User: I have a 68-residue minibinder against a restriction system protein Mrr-like N-terminal domain-containing protein from Alphaproteobacteria. How does it sit on the target?

Target: MVKGELRPNTQEDVEDVILTILHGRGTLTTAEINHSVRQRIRLVPADLERAAKRPNETKIDQIISNALQDRRRLCRDGLIERVDRGEFRITDKGRTYVSEQESMSKDASALHDELFPKEKGDD

Starting design: SYREIIAEAKRQLREVLGKMREARKYERANGPNSKKAMAARFLLKLLKKEKENLQAQIKKYKAKLAAQ

Predicted starting complex, target first:
Amino acid sequence: MVKGELRPNTQEDVEDVILTILHGRGTLTTAEINHSVRQRIRLVPADLERAAKRPNETKIDQIISNALQDRRRLCRDGLIERVDRGEFRITDKGRTYVSEQESMSKDASALHDELFPKEKGDD
Amino acid sequence: SYREIIAEAKRQLREVLGKMREARKYERANGPNSKKAMAARFLLKLLKKEKENLQAQIKKYKAKLAAQ
């Protein structure tokens, strides 16, 4: 068993990836979003388990589909919008959110290195 | 061994928890709308994900150990 097996991807993890995909590609169908998410995200065995009653659906497929529902964060908060049945695009608010997240991620990485400088090894 | 994997994950978890404490301290030392506080909040978000990953790893290998 390899060290460091990652936890299953959460809906928040998937939502952030969807935003990045739509930011780069514009309007996409649900199927195109699913395909792109699966190509980008690091899938662990738990994500690929089949639903007990629906053998053609995996857990990650259900998470992706749920993330696109109108009541979920991406649509609810106006970061993406449904432009037709099964078609979505990022909004201007969503583009701003992605840019701010990228900027904060860089700042957080720099802060981590400032607070926890790595010592060079002795011996 | 499963015991060694658990022990290492617990060590890493303690390190992550310590980093979270320091990041919270840094956040509180700066104004809530400052760029420094915002960076600290984002760093805490990332550390929380790492914490959750380590907790899941520990739970998984404890279950495997108990099933031997």

Expert: Two binder helices meet the target. On helix 1, Lys19 hydrogen-bonds to target His112 and joins Glu22 against target Phe116, while Tyr26 rests on target Leu111 and Leu115. On helix 2, Met38, Ala39, Phe42 and Leu43 follow the target's helical stretch from Gln101 to His112. Further along, Lys49 and Glu52 form salt bridges with target Asp13 and Arg7 respectively, and Ala56 also touches that arginine. Every structure and binding effect described here is computed rather than measured.

User: If we make Lys35Asn and Ala39Asn, do we lose affinity?

Expert: Yes, predicted affinity falls. On helix 2, Lys35 only grazes target Asp107, and Asn35 holds no lasting contact. Ala39 sits against Asp107, whereas Asn39 merely brushes it and target Ala108 and Leu111. A larger polar group may fit poorly there, but the two effects cannot be separated. The starting design remains the parent, meaning the best design so far, on which each variant is built.

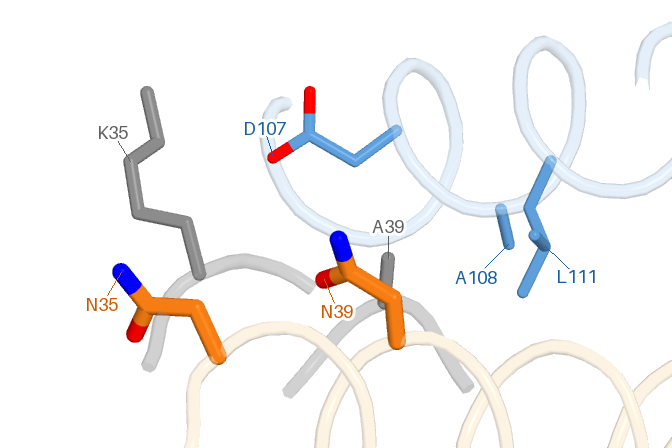
Lys35Asn and Ala39Asn are shown with old side chains in gray, new ones in orange, and target Asp107, Ala108 and Leu111 in blue. Here and below, any dashes link polar atoms that lie close in one sampled model; the description keeps to bonds found in a majority of the models.

User: Before I put Glu8Asp with Phe42Leu on the order sheet, tell me: does the pair hurt binding?

Expert: Yes, binding is predicted to suffer, so the parent stays. Position 8 on helix 1 has no stable target contact with either side chain. Phe42 on helix 2 lies across target Gln101, Met104, Ser105 and Ala108, and leucine no longer reaches Gln101. Binder Lys49 and Glu52 gain packing against target Arg7, apparently too little to compensate.

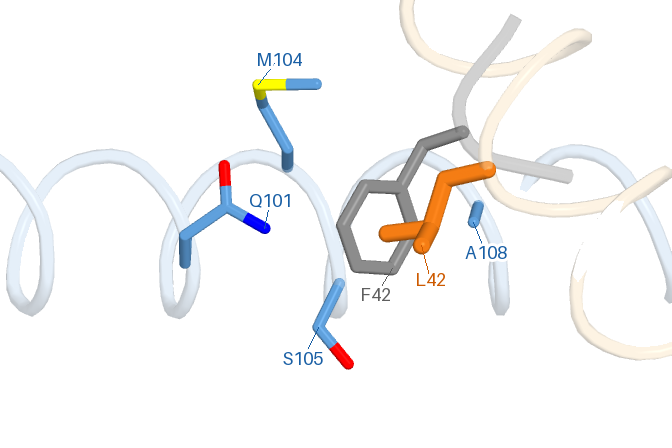
Phe42Leu is shown beside target Gln101, Met104, Ser105 and Ala108.

User: Predict the outcome of Phe42Leu alone on complex formation.

Expert: Complex formation is predicted to be disfavored, so this edit is costly even without Glu8Asp. Leucine again loses target Gln101, while binder Lys49 gains contact with target Arg7. Although still hydrophobic, leucine probably covers this helical surface less well than a broad aromatic ring. Phe42 stays.

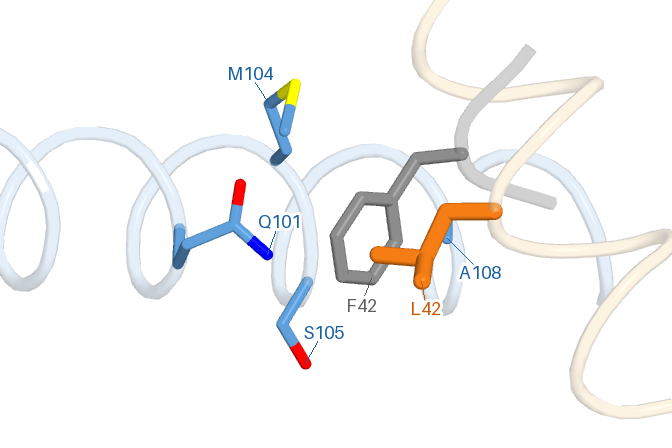
Phe42Leu alone is shown with target Gln101, Met104, Ser105 and Ala108.

User: What happens to binding in the Phe42Pro variant?

Expert: It likely drops sharply, and the edit is set aside. Proline keeps target Met104 and Ala108 but loses Gln101 and Ser105, although binder Leu43 now also reaches Ala108. Proline lacks the backbone amide hydrogen that helices rely on, so strain in helix 2 may explain why it fares worse than leucine.

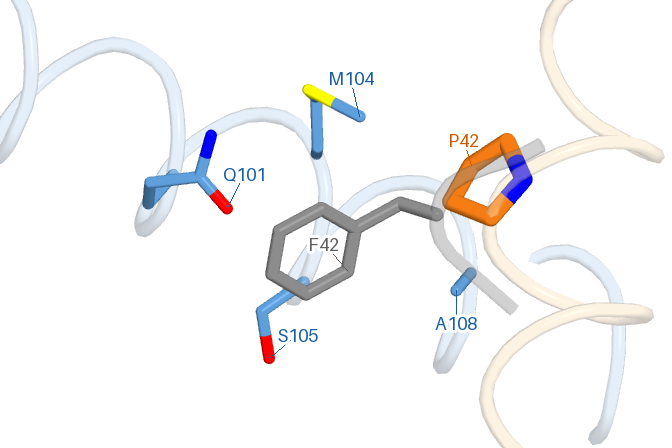
Phe42Pro is shown against target Gln101, Met104, Ser105 and Ala108.

User: Evaluate how Lys35Arg affects this binder compared with the parent.

Expert: It probably outperforms the parent. Where lysine only skims target Asp107, arginine forms salt bridges with target Glu100 and Asp107, hydrogen-bonds to Ser103 and lies against Met104. The charge is unchanged, so the benefit plausibly comes from longer reach and a guanidinium group that can engage several partners at once. This variant becomes the parent.

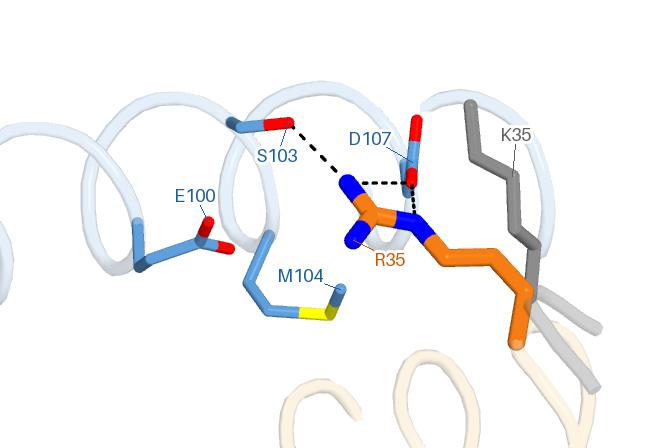
Lys35Arg is shown with target Glu100, Ser103, Met104 and Asp107.

User: If we make Glu22Leu, do we lose affinity?

Expert: No, affinity is predicted to hold about level. Both side chains rest on target Phe116 from helix 1, suggesting that glutamate's carbon stem already supplies the packing that leucine offers. The parent keeps Glu22.

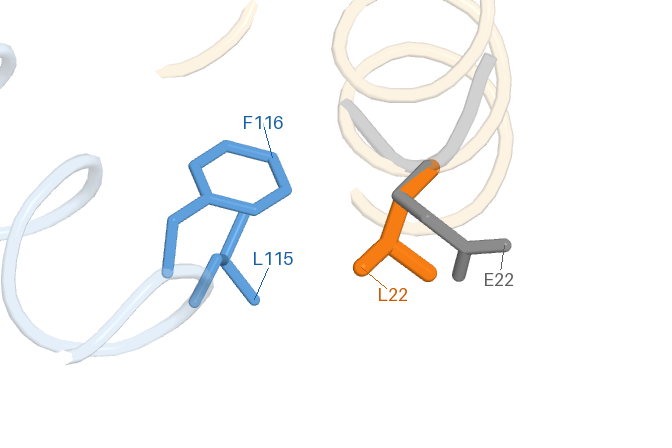
Glu22Leu is shown near target Leu115 and Phe116.

User: Before I order Met38Trp with Phe42Gln, does that combination hurt binding?

Expert: Yes, predicted binding suffers badly. In the parent's helix 2, Met38 touches target Met104, and Phe42 covers that residue and its neighbors. The variant cannot be placed reliably on the target, so its contacts are unknown. Crowding by tryptophan or loss of the phenyl ring could be responsible, but neither is isolated here. Both edits are dropped.

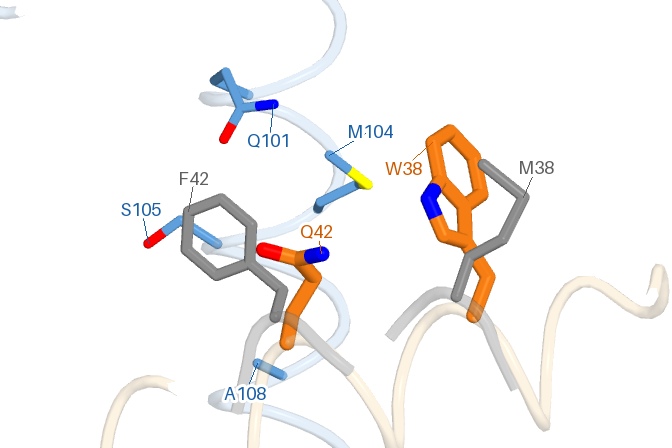
Met38Trp and Phe42Gln are shown with target Gln101, Met104, Ser105 and Ala108.

User: Predict how Gln57Ile affects complex formation.

Expert: Complex formation is predicted to be favored. Gln57 on helix 2 makes only glancing contact with Val2, Gly4 and Glu5 in the target's N-terminal loop. Isoleucine settles against target Val2 and Leu6, and binder Ala56 now meets Leu6 too. A branched hydrocarbon seems to suit these nonpolar residues better than an amide. Ile57 joins Arg35 in the parent.

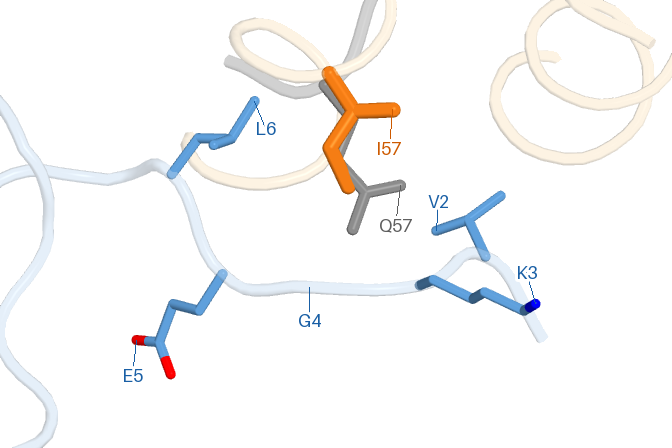
Gln57Ile is shown alongside the target loop from Val2 to Leu6.

User: What happens to binding with Ala56Glu and Lys60His together?

Expert: It likely goes up. On helix 2, Ala56 touches only target Leu6, while glutamate extends along Leu6, Arg7 and Pro8. Position 60 contacts Leu6 as either lysine or histidine. Broader coverage of the loop may help, though no salt bridge from Glu56 to Arg7 appears, and neither edit can take the credit alone. Both enter the parent.

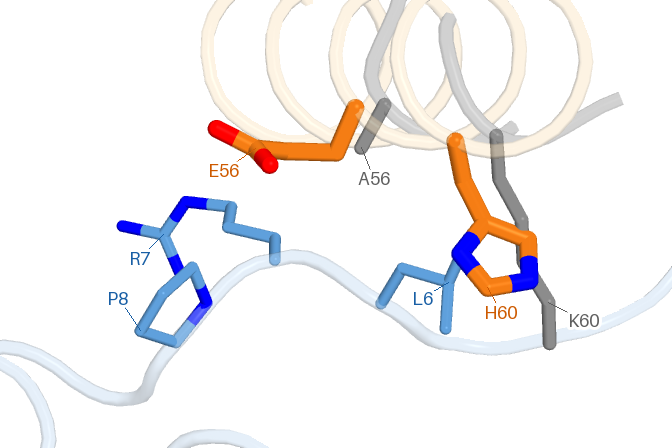
Ala56Glu and Lys60His are shown with target Leu6, Arg7 and Pro8.

User: Evaluate Ala63Lys against the parent.

Expert: It probably matches the parent. Neither side chain at this helix 2 position makes lasting contact with the target, so the added charge presumably has no partner. Ala63 stays.

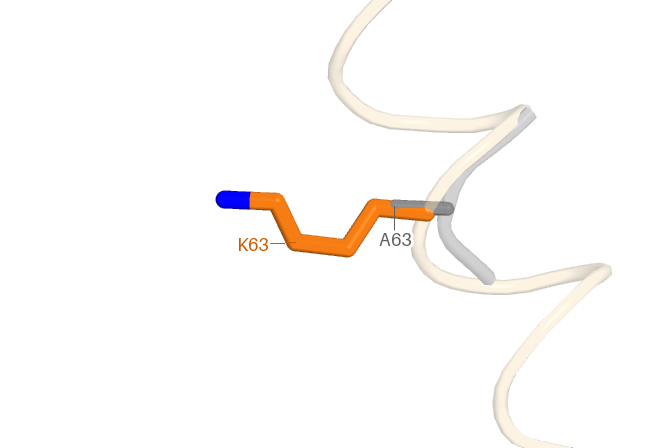
Ala63Lys is shown with no target residue close enough to draw.

User: If we make Lys19Gln, do we lose affinity?

Expert: No, affinity is expected to stay about the same. Glutamine on helix 1 preserves both the hydrogen bond to target His112 and the packing against Phe116. This suggests that a long side chain with a polar tip is enough, even without a charge. The parent retains Lys19.

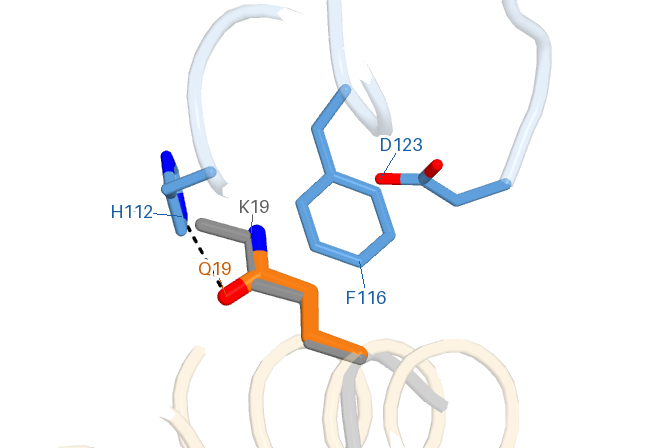
Lys19Gln is shown with target His112, Phe116 and Asp123.

User: Before Glu8Leu goes on the order sheet, does it hurt binding?

Expert: No, it is predicted to be essentially neutral. In the current parent, Glu8 on helix 1 touches target Val2, and leucine adds Met1. The extra contact brings no clear gain, perhaps because a chain terminus tends to be mobile. The edit is not carried forward.

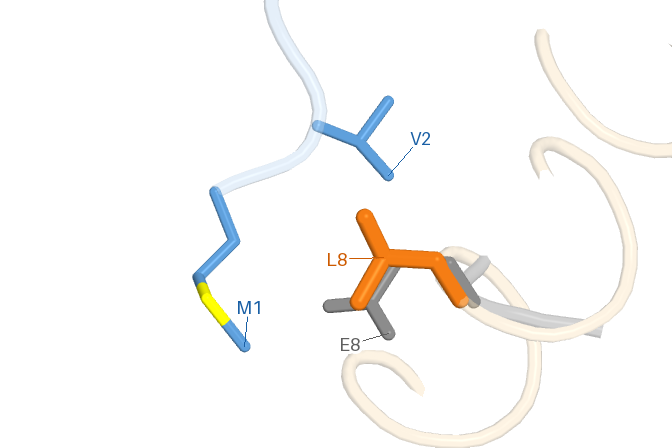
Glu8Leu is shown next to target Met1 and Val2.

User: Predict the outcome of Glu27Ala on complex formation.

Expert: It is predicted to leave complex formation essentially unaffected. Neither glutamate nor alanine at this helix 1 position engages the target consistently, so there seems to be little to lose. The parent is unchanged.

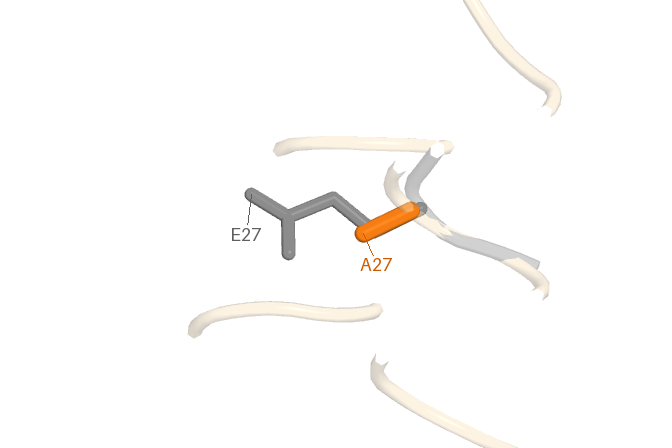
Glu27Ala is shown with no target residue within drawing range.

User: What happens to binding in the variant with Tyr26Lys and Arg35Lys?

Expert: It likely goes down. On helix 1, Lys26 keeps tyrosine's contacts with target Leu111 and Leu115 and adds a salt bridge to target Glu114, as does binder Lys36. On helix 2, however, Lys35 gives up arginine's hold on target Ser103, Met104 and Asp107, leaving only a faint touch on Asp107. Binder Met38 also loses Met104. The earlier Lys35Arg result makes the reversal a plausible cause, but the effect of Tyr26Lys alone is unknown. Neither edit is kept.

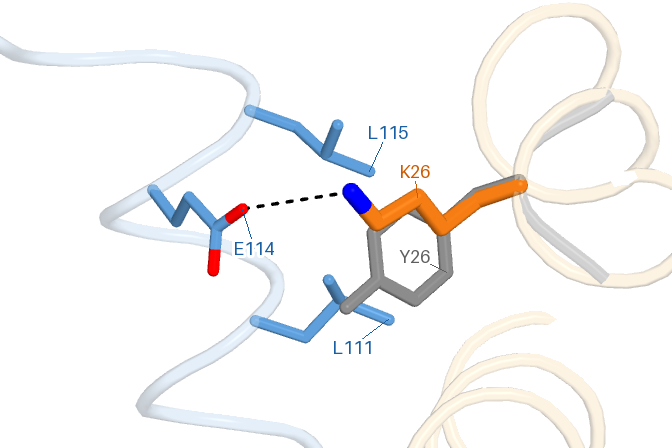
Tyr26Lys is shown with target Leu111, Glu114 and Leu115.

User: Evaluate how Lys49Glu compares with the parent.

Expert: It probably underperforms the parent. Lys49 on helix 2 lies against target Arg7 and forms a salt bridge with Asp13. Glutamate still touches Arg7 but puts a negative charge near Asp13, presumably turning attraction into repulsion. Lys49 stays.

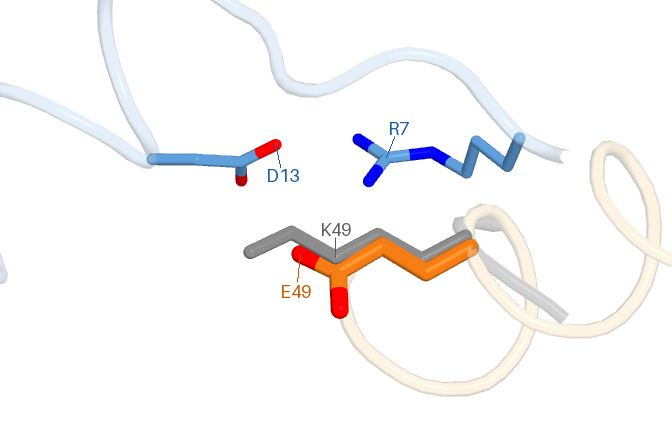
Lys49Glu is shown beside target Arg7 and Asp13.

User: If we make Lys19Ile, do we lose affinity?

Expert: Yes, modeled affinity falls. Isoleucine touches target His112 and Phe116, but its side chain cannot form the hydrogen bond, and binder Tyr26 loses target Leu115. Since glutamine keeps that bond and is tolerated, the polar tip appears to matter. The parent keeps lysine.

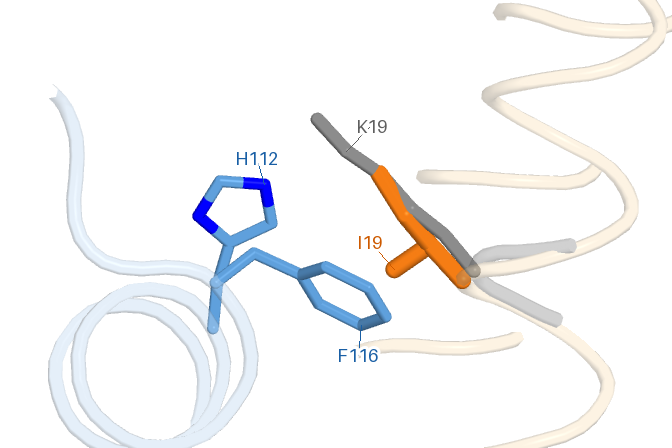
Lys19Ile is shown with target His112 and Phe116.

User: Before I order Met38Lys with Leu44Val, does the pair hurt binding?

Expert: No, the prediction is essentially neutral. On helix 2, Lys38 only brushes target Met104, where methionine sits against it, and position 44 has no persistent target contact either way. The methionine's packing therefore seems dispensable, at least in this pairing. Neither edit is adopted.

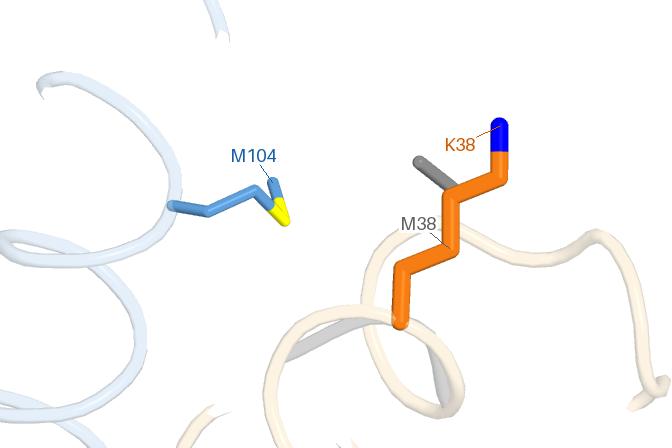
Met38Lys is shown near target Met104.

User: Which design ranks highest overall?

Expert: The variant carrying Lys35Arg, Ala56Glu, Gln57Ile and Lys60His. It is predicted to bind far better than the starting design, and its interface is modeled with confidence.

Its sequence: SYREIIAEAKRQLREVLGKMREARKYERANGPNSRKAMAARFLLKLLKKEKENLQEIIKHYKAKLAAQ

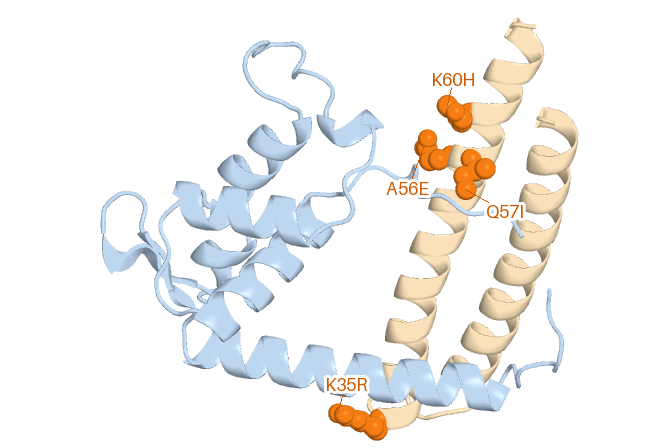
The whole complex is shown with the target in pale blue, the binder in pale orange, and the side chains that differ from the start as orange spheres.

User: What does this target want from a binder?

Expert: The predictions favor gripping two regions. Along the target's helical surface, they favor arginine at binder position 35 for target Ser103, Met104 and Asp107, phenylalanine at 42 over target Met104, Ser105 and Ala108, and a long hydrogen-bonding side chain at 19, lysine or glutamine, for target His112.

Near the target's N-terminus, they favor a positive charge at binder position 49 facing target Asp13, a hydrophobic isoleucine at 57 against target Val2 and Leu6, and binder Glu56 with His60, taken as a pair, along the loop. Binder Glu52 pairs with target Arg7, and binder Asn53 hydrogen-bonds to the loop's backbone, though no variant tests either.

They argue against leucine or especially proline at 42, a negative charge at 49, isoleucine at 19, paired asparagines at 35 and 39, and Met38Trp combined with Phe42Gln. The single edits at binder positions 8, 22, 27 and 63 make little predicted difference.